Scientist: The target is the ribonuclease VapC from an Actinomycetes bacterium: MRVYCDANILLKRVLNEPDSADIESRLEQLLLENAELLSSQITQVEVERTMRRVAGMRQPLQVESALGQVTLVDLKEPVFQNAADVPYRYLTALDAIHVATAFTVSADLVLTLDKQMRAACEELGMAVGP

The starting nanobody, numbered sequentially along its chain, is: QVQLVESGGGLVQPGGSLRLSCAASGSIAGATVVGWYRQAPGEQRESVASMFRGGSILYADSVKGRFTISRDNAKNTVALQMNSLKPEDTAVYYCHANFRERGQIVKYWGQGTQVTVSS

Here is the predicted structure of the unmutated complex.
Amino acid sequence: MRVYCDANILLKRVLNEPDSADIESRLEQLLLENAELLSSQITQVEVERTMRRVAGMRQPLQVESALGQVTLVDLKEPVFQNAADVPYRYLTALDAIHVATAFTVSADLVLTLDKQMRAACEELGMAVGP
Amino acid sequence: QVQLVESGGGLVQPGGSLRLSCAASGSIAGATVVGWYRQAPGEQRESVASMFRGGSILYADSVKGRFTISRDNAKNTVALQMNSLKPEDTAVYYCHANFRERGQIVKYWGQGTQVTVSS
Repeated sequence: MRVYCDANILLKRVLNEPDSADIESRLEQLLLENAELLSSQITQVEVERTMRRVAGMRQPLQVESALGQVTLVDLKEPVFQNAADVPYRYLTALDAIHVATAFTVSADLVLTLDKQMRAACEELGMAVGP
Repeated sequence: QVQLVESGGGLVQPGGSLRLSCAASGSIAGATVVGWYRQAPGEQRESVASMFRGGSILYADSVKGRFTISRDNAKNTVALQMNSLKPEDTAVYYCHANFRERGQIVKYWGQGTQVTVSS
């Protein structure tokens, strides 16, 4: 089972927010079921920049923890073409990259809290959670 | 409301080609997305190709450059041209169409057609 996680989902592993415990439990359960956790190379940038902004300094250990046991999919030609072709004009370029990456790798499940990304993924026929 | 029927599956040698066709019993012109999924034995169903109403097309990485989706709204058909087939392409292929009804996505599926790529 291939599970695509956006940056905000992975950040719950290192940020103490109201939904962090539930999302961490969900990710842990998926790993126990031998799910492959996937994201984009762009997610490393998003996680790094968010941790830097929140903490006021670089947080390499927290970034490593957020991305633990996650495979980052390379930003290659098929992903770029699919991201450019996603027709939802409300999506930022980053969200379009996430949707396109999930589709390109044939993800079985997409984890996101973004309503617009959820709608795009569902219309493409991917299951969306948490 | 809409029934989808796939055809064109079969047994083919590696490197060969097949063309799948999906006939719809009703109009697909209003579908927000039409496309193809596949499921291999013991695996989860995965997206292969999707075409949006505006003409945008997405392909899974594993098939891009080898597969081409097309549709003919007048004939209510969706096709998948599959070239350079590999044993990993062996699966049941499903046609699908998505509609927005009362603000929700309603998905229609065909019954599937078997594609087997084997030497």

Colleague: All structures and effects on binding here are computed estimates, not measurements.

Scientist: Is leucine 58 to tryptophan, in the binder's CDR2, a gain or a loss?

Colleague: Seemingly a wash, so leucine stays. Leu58 rests against the target's Asn82, Asp85, Val86, Phe103 and Leu124. Tryptophan meets Phe103, Gly125 and Met126 in a different pose, suggesting that the binder repositions to accommodate it.

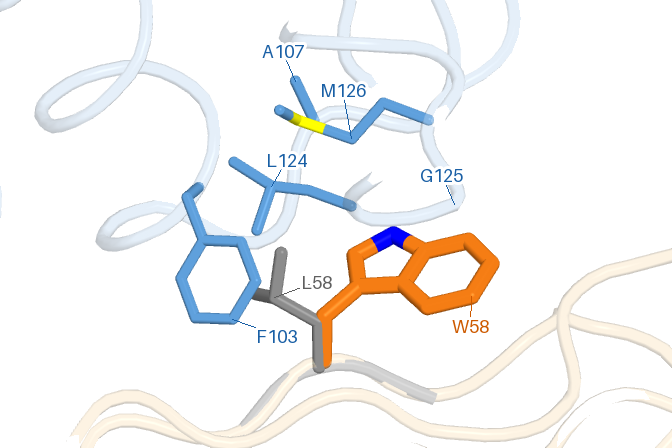
Leucine 58 to tryptophan near target Phe103, Gly125 and Met126, with the old binder overlaid on the new pose, the old side chain gray, the new orange and target residues blue. In every panel, a dashed line is a polar contact in that particular model; the text counts only contacts that most of the models share.

Scientist: After phenylalanine 52 to isoleucine, also in CDR2, how well does it bind?

Colleague: Probably less well. Phe52 lies against the target's Pro87, Tyr88 and Leu124, while the mutant cannot be placed reliably. A flat ring may cover that patch better than a branched chain.

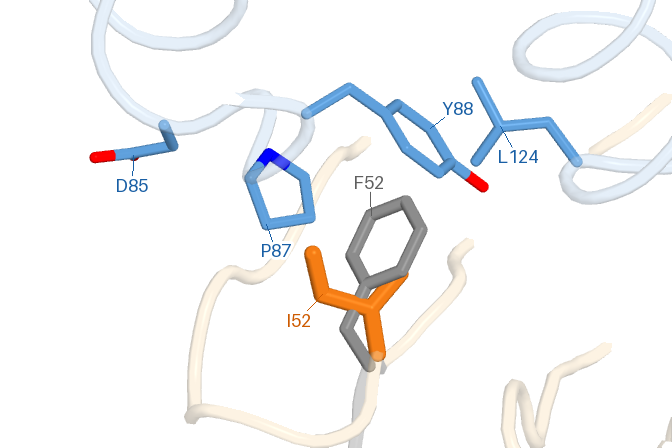
Phenylalanine 52 to isoleucine, overlaid on the earlier pose, near target Pro87, Tyr88 and Leu124.

Scientist: Rank serine 50 to glutamine, in CDR2, against the best design so far.

Colleague: The existing design is predicted to bind more strongly. Ser50 touches the target's Phe103, and the mutant's position is uncertain. Glutamine may be too long for that spot.

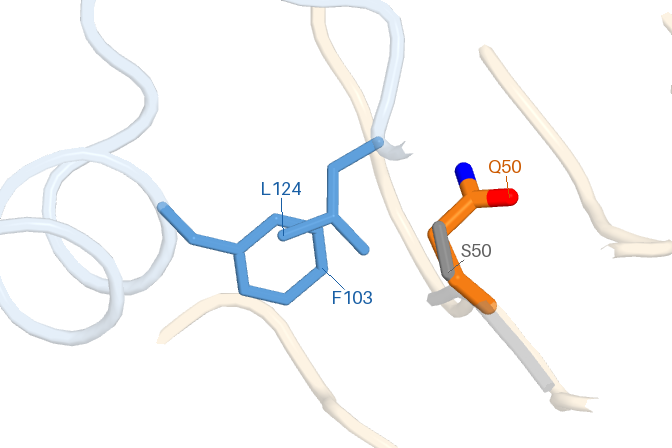
Serine 50 to glutamine, with target Phe103 and Leu124.

Scientist: Does tyrosine 59 to tryptophan, in CDR2, make the association less stable?

Colleague: No, it is predicted to become more stable, and Trp59 is kept. Both residues hydrogen-bond through their backbone to the target's Asn82, so the contacts don't explain the gain.

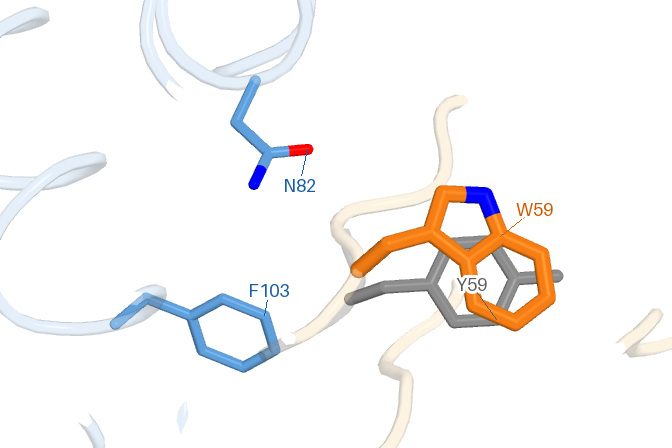
Tyrosine 59 to tryptophan, with target Asn82 and Phe103.

Scientist: Is phenylalanine 52 to valine a gain or a loss?

Colleague: A predicted loss. The ring's contacts with the target's Pro87 and Leu124 give way to an uncertain pose. Like isoleucine, valine is hydrophobic but probably offers too little surface.

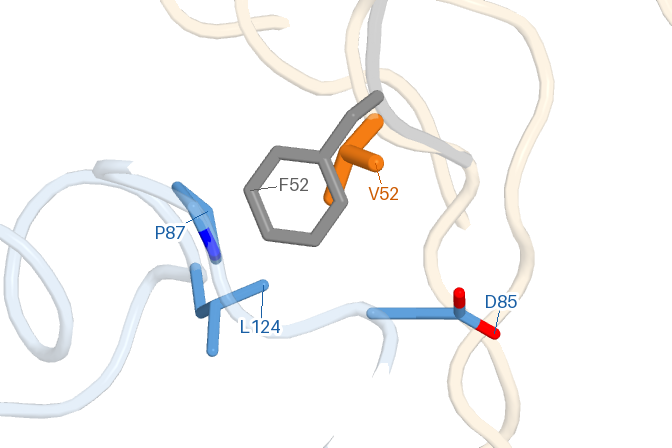
Phenylalanine 52 to valine, with target Asp85, Pro87 and Leu124.

Scientist: How well does it bind after tryptophan 59 to methionine plus isoleucine 105 to alanine, in CDR3?

Colleague: Probably less well. Trp59 bonds to the target's Asn82 and Ile105 touches its Glu123, but the mutant has no dependable pose. Both side chains shrink, and either could be responsible.

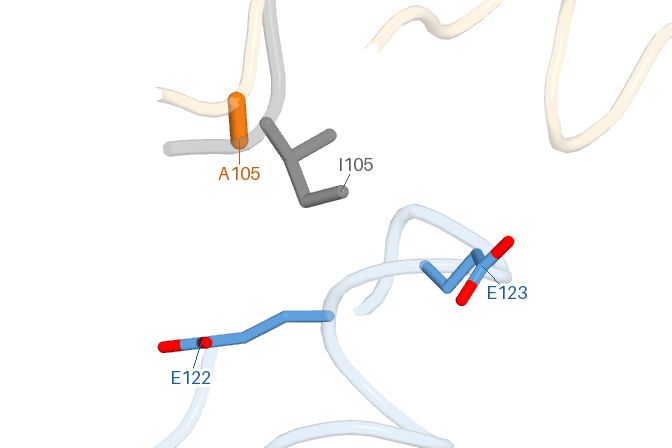
Isoleucine 105 to alanine, overlaid on the earlier pose, near target Glu122 and Glu123.

Scientist: Which binds more strongly, serine 50 to threonine or the best design so far?

Colleague: The mutant appears stronger in the prediction, and it is carried forward. Threonine still touches the target's Phe103, where its extra methyl may fit snugly. Elsewhere, binder Gln44 reaches target Arg2, while binder Thr32 loses its hydrogen bond to target Glu123 and binder Val33 draws away.

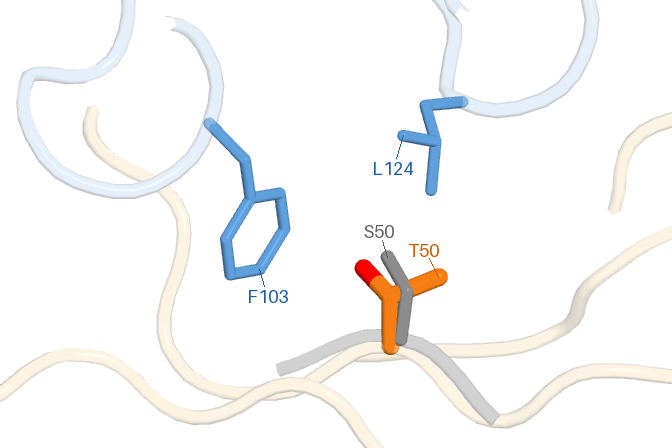
Serine 50 to threonine, with target Phe103 and Leu124.

Scientist: Does valine 33 to serine, in CDR1, destabilize the association?

Colleague: No, predicted stability rises, and Ser33 is kept. Valine only grazes the target's Glu123 and Leu124, whereas serine hydrogen-bonds to the Glu123 backbone. Binder Thr32 now bonds there too, and binder Asn98 gives up its bond there while gaining contact with target Gly125. A small hydroxyl seems to suit the exposed backbone at this helix end.

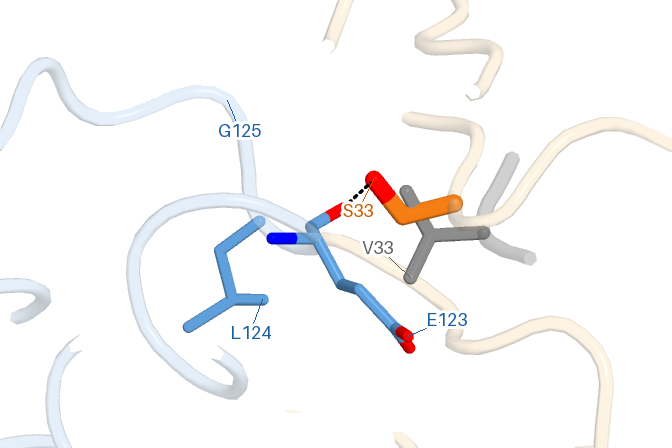
Valine 33 to serine, with target Glu123, Leu124 and Gly125.

Scientist: Gain or loss for isoleucine 57 to alanine, in CDR2?

Colleague: Neither, by the prediction, so isoleucine stays. It only brushes the target's Asn82 and Asp85, and alanine brushes Asp85, so there is presumably little to lose.

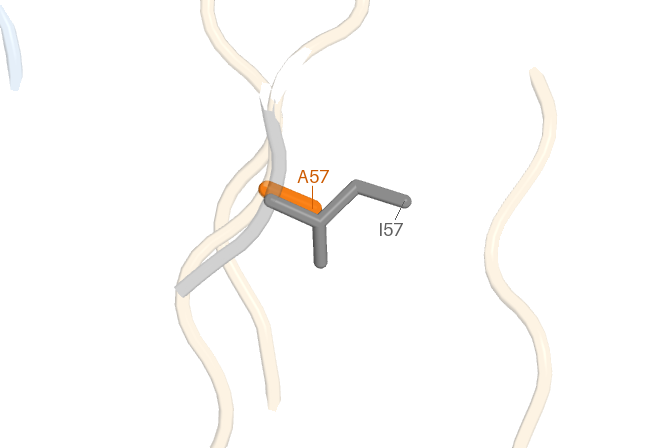
Isoleucine 57 to alanine, with no target residue close enough to draw.

Scientist: How well does it bind after threonine 50 to leucine?

Colleague: Probably far less well. Leucine touches the target's Phe103 and Leu124 as threonine does, but binder Thr32 and Ser33 lose their bonds to the Glu123 backbone. The extra bulk may lever CDR1 away, which would fit glutamine's poor showing.

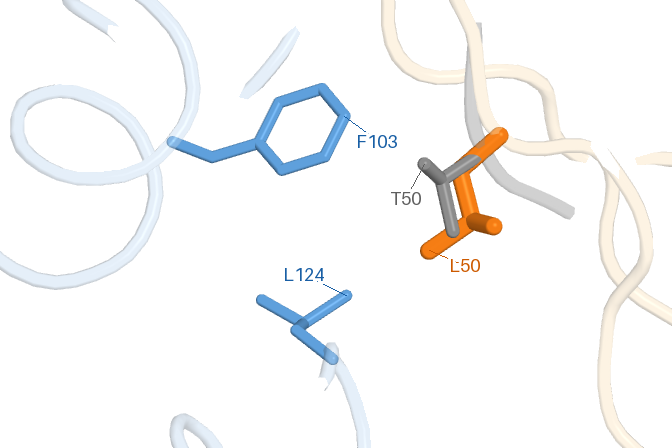
Threonine 50 to leucine, with target Phe103 and Leu124.

Scientist: Rank serine 56 to tyrosine, in CDR2, plus isoleucine 105 to valine against the best design so far.

Colleague: The existing design is predicted to be far stronger. Ser56 bonds to the target's Asp85 backbone and Ile105 now touches its Glu122, while the mutant's placement is unresolved. Tyrosine might crowd out that bond, but the two replacements cannot be judged separately.

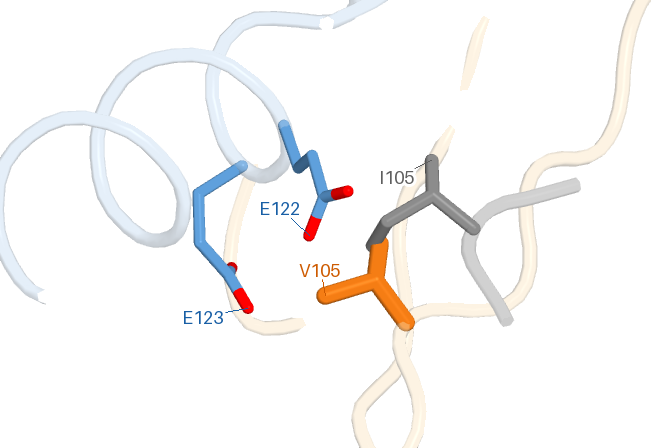
Isoleucine 105 to valine, with target Glu122 and Glu123.

Scientist: Does threonine 50 to serine, together with isoleucine 105 to proline, make the association less stable?

Colleague: No, it is expected to be more stable, and both are kept. Ser50 retains the target's Phe103 but leaves Leu124, which binder Ser33 now touches. Pro105 meets target Glu122 as isoleucine does. Proline might stiffen CDR3, but neither replacement can take the credit alone.

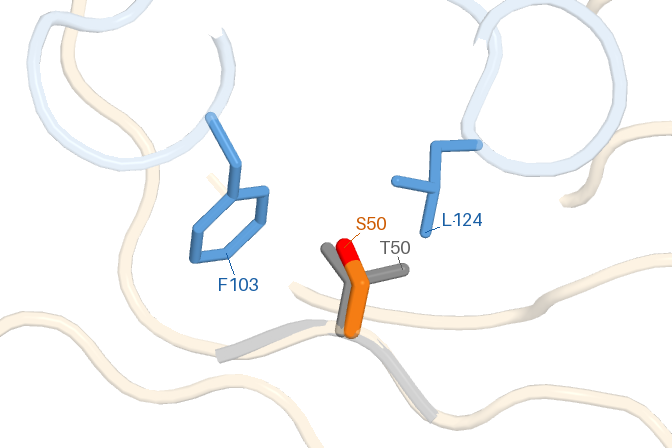
Threonine 50 to serine, with target Phe103 and Leu124.

Scientist: Is leucine 58 to tyrosine a gain or a loss?

Colleague: A large predicted loss. Leucine nestles between the target's Asn82, Asp85, Val86, Phe103 and Leu124, and with tyrosine no convincing pose emerges. An aromatic ring may fit this site poorly, since tryptophan is tolerated only in a different pose.

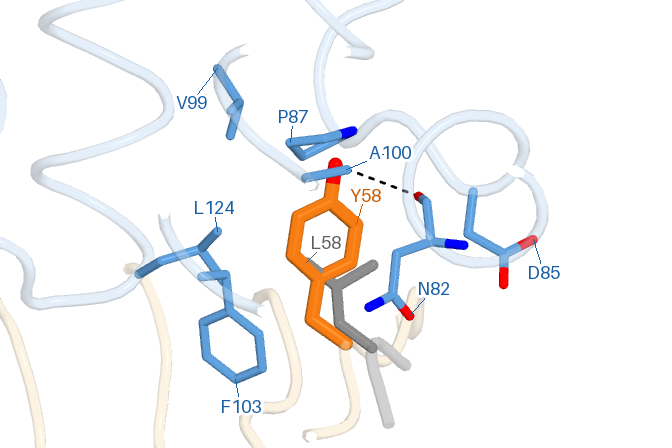
Leucine 58 to tyrosine, with target Asn82, Asp85, Phe103 and Leu124.

Scientist: How well does it bind after threonine 32 to lysine, in CDR1, plus isoleucine 57 to tyrosine?

Colleague: Probably much less well. Lysine still touches the target's Glu123 but lacks threonine's bond to its backbone, and forms no salt bridge. Tyr57, like isoleucine, hardly reaches the target. The lost bond is a plausible cause, though neither replacement is tested alone.

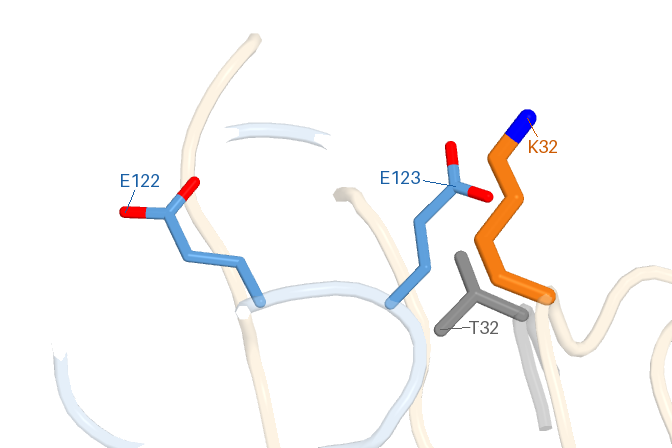
Threonine 32 to lysine, with target Glu122 and Glu123.

Scientist: Which is stronger, serine 33 to asparagine or the best design so far?

Colleague: The existing design, by a wide predicted margin. Asparagine keeps the bond to the target's Glu123 backbone but loses contact with Leu124, and binder Asn98 leaves target Gly125. Binder Arg100 gains a salt bridge to Glu123, apparently without compensating. The site may need something smaller.

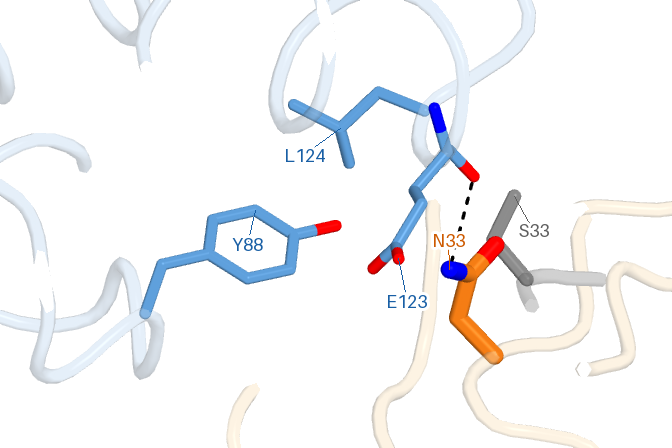
Serine 33 to asparagine, with target Tyr88, Glu123 and Leu124.

Scientist: Does serine 33 to arginine destabilize the association?

Colleague: Yes, greatly, in the prediction. Arginine keeps both the bond to the target's Glu123 backbone and the Leu124 contact, but the pose shifts. Binder Tyr37 gains contacts with target Leu124 and Gly125, while binder Thr32 loses Glu123. Again, size may matter more than the hydrogen bond alone.

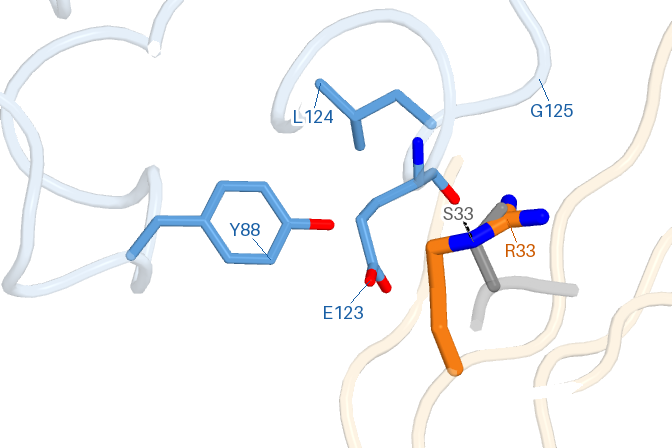
Serine 33 to arginine, with target Glu123, Leu124 and Gly125.

Scientist: Gain or loss for asparagine 98 to leucine, in CDR3?

Colleague: A large predicted loss. Asn98 bonds to the target's Leu124 backbone and touches Gly125, while the mutant cannot be positioned with confidence. Leucine is similar in size, but its side chain cannot hydrogen-bond, which probably matters here.

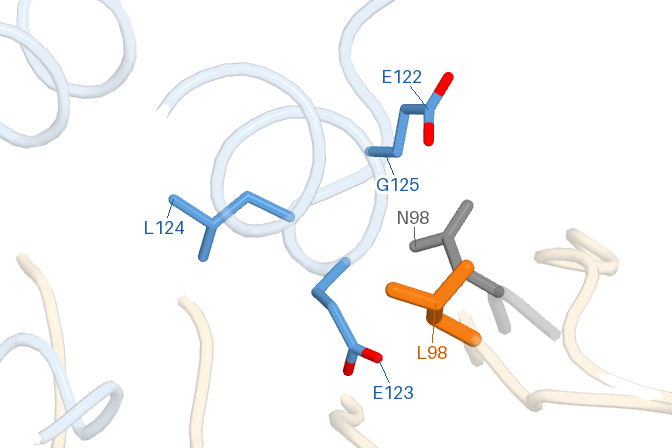
Asparagine 98 to leucine, with target Glu123, Leu124 and Gly125.

Scientist: Which design comes out best overall?

Colleague: The one carrying valine 33 to serine, tyrosine 59 to tryptophan and isoleucine 105 to proline, with position 50 back at serine. It is predicted to bind far better than the start, with a confidently modelled interface: QVQLVESGGGLVQPGGSLRLSCAASGSIAGATSVGWYRQAPGEQRESVASMFRGGSILWADSVKGRFTISRDNAKNTVALQMNSLKPEDTAVYYCHANFRERGQPVKYWGQGTQVTVSS

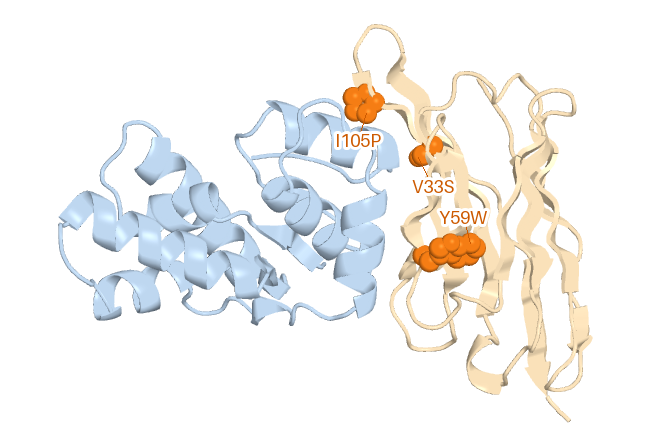
The final complex, with the target pale blue, the binder pale orange and side chains that differ from the start as orange spheres.

Scientist: What does this target want from a binder?

Colleague: The predictions favor close-fitting side chains on the hydrophobic patch around the target's Pro87, Phe103 and Leu124: in the binder, phenylalanine at 52, leucine at 58, and serine or threonine at 50. They also favor compact polar groups facing the target's backbone, with binder Thr32 and Ser33 bonding to Glu123, Asn98 to Leu124 and Ser56 to Asp85, although Thr32 and Ser56 are only tested in paired replacements. Binder Trp59 is favored for unclear reasons, and Pro105 as part of a pair, while position 57 tolerates alanine.

They argue against larger side chains at binder positions 33 and 50, smaller aliphatic ones at 52, tyrosine at 58 and leucine at 98. Even beside the target's glutamates, neither mutant that adds a positive charge is favored.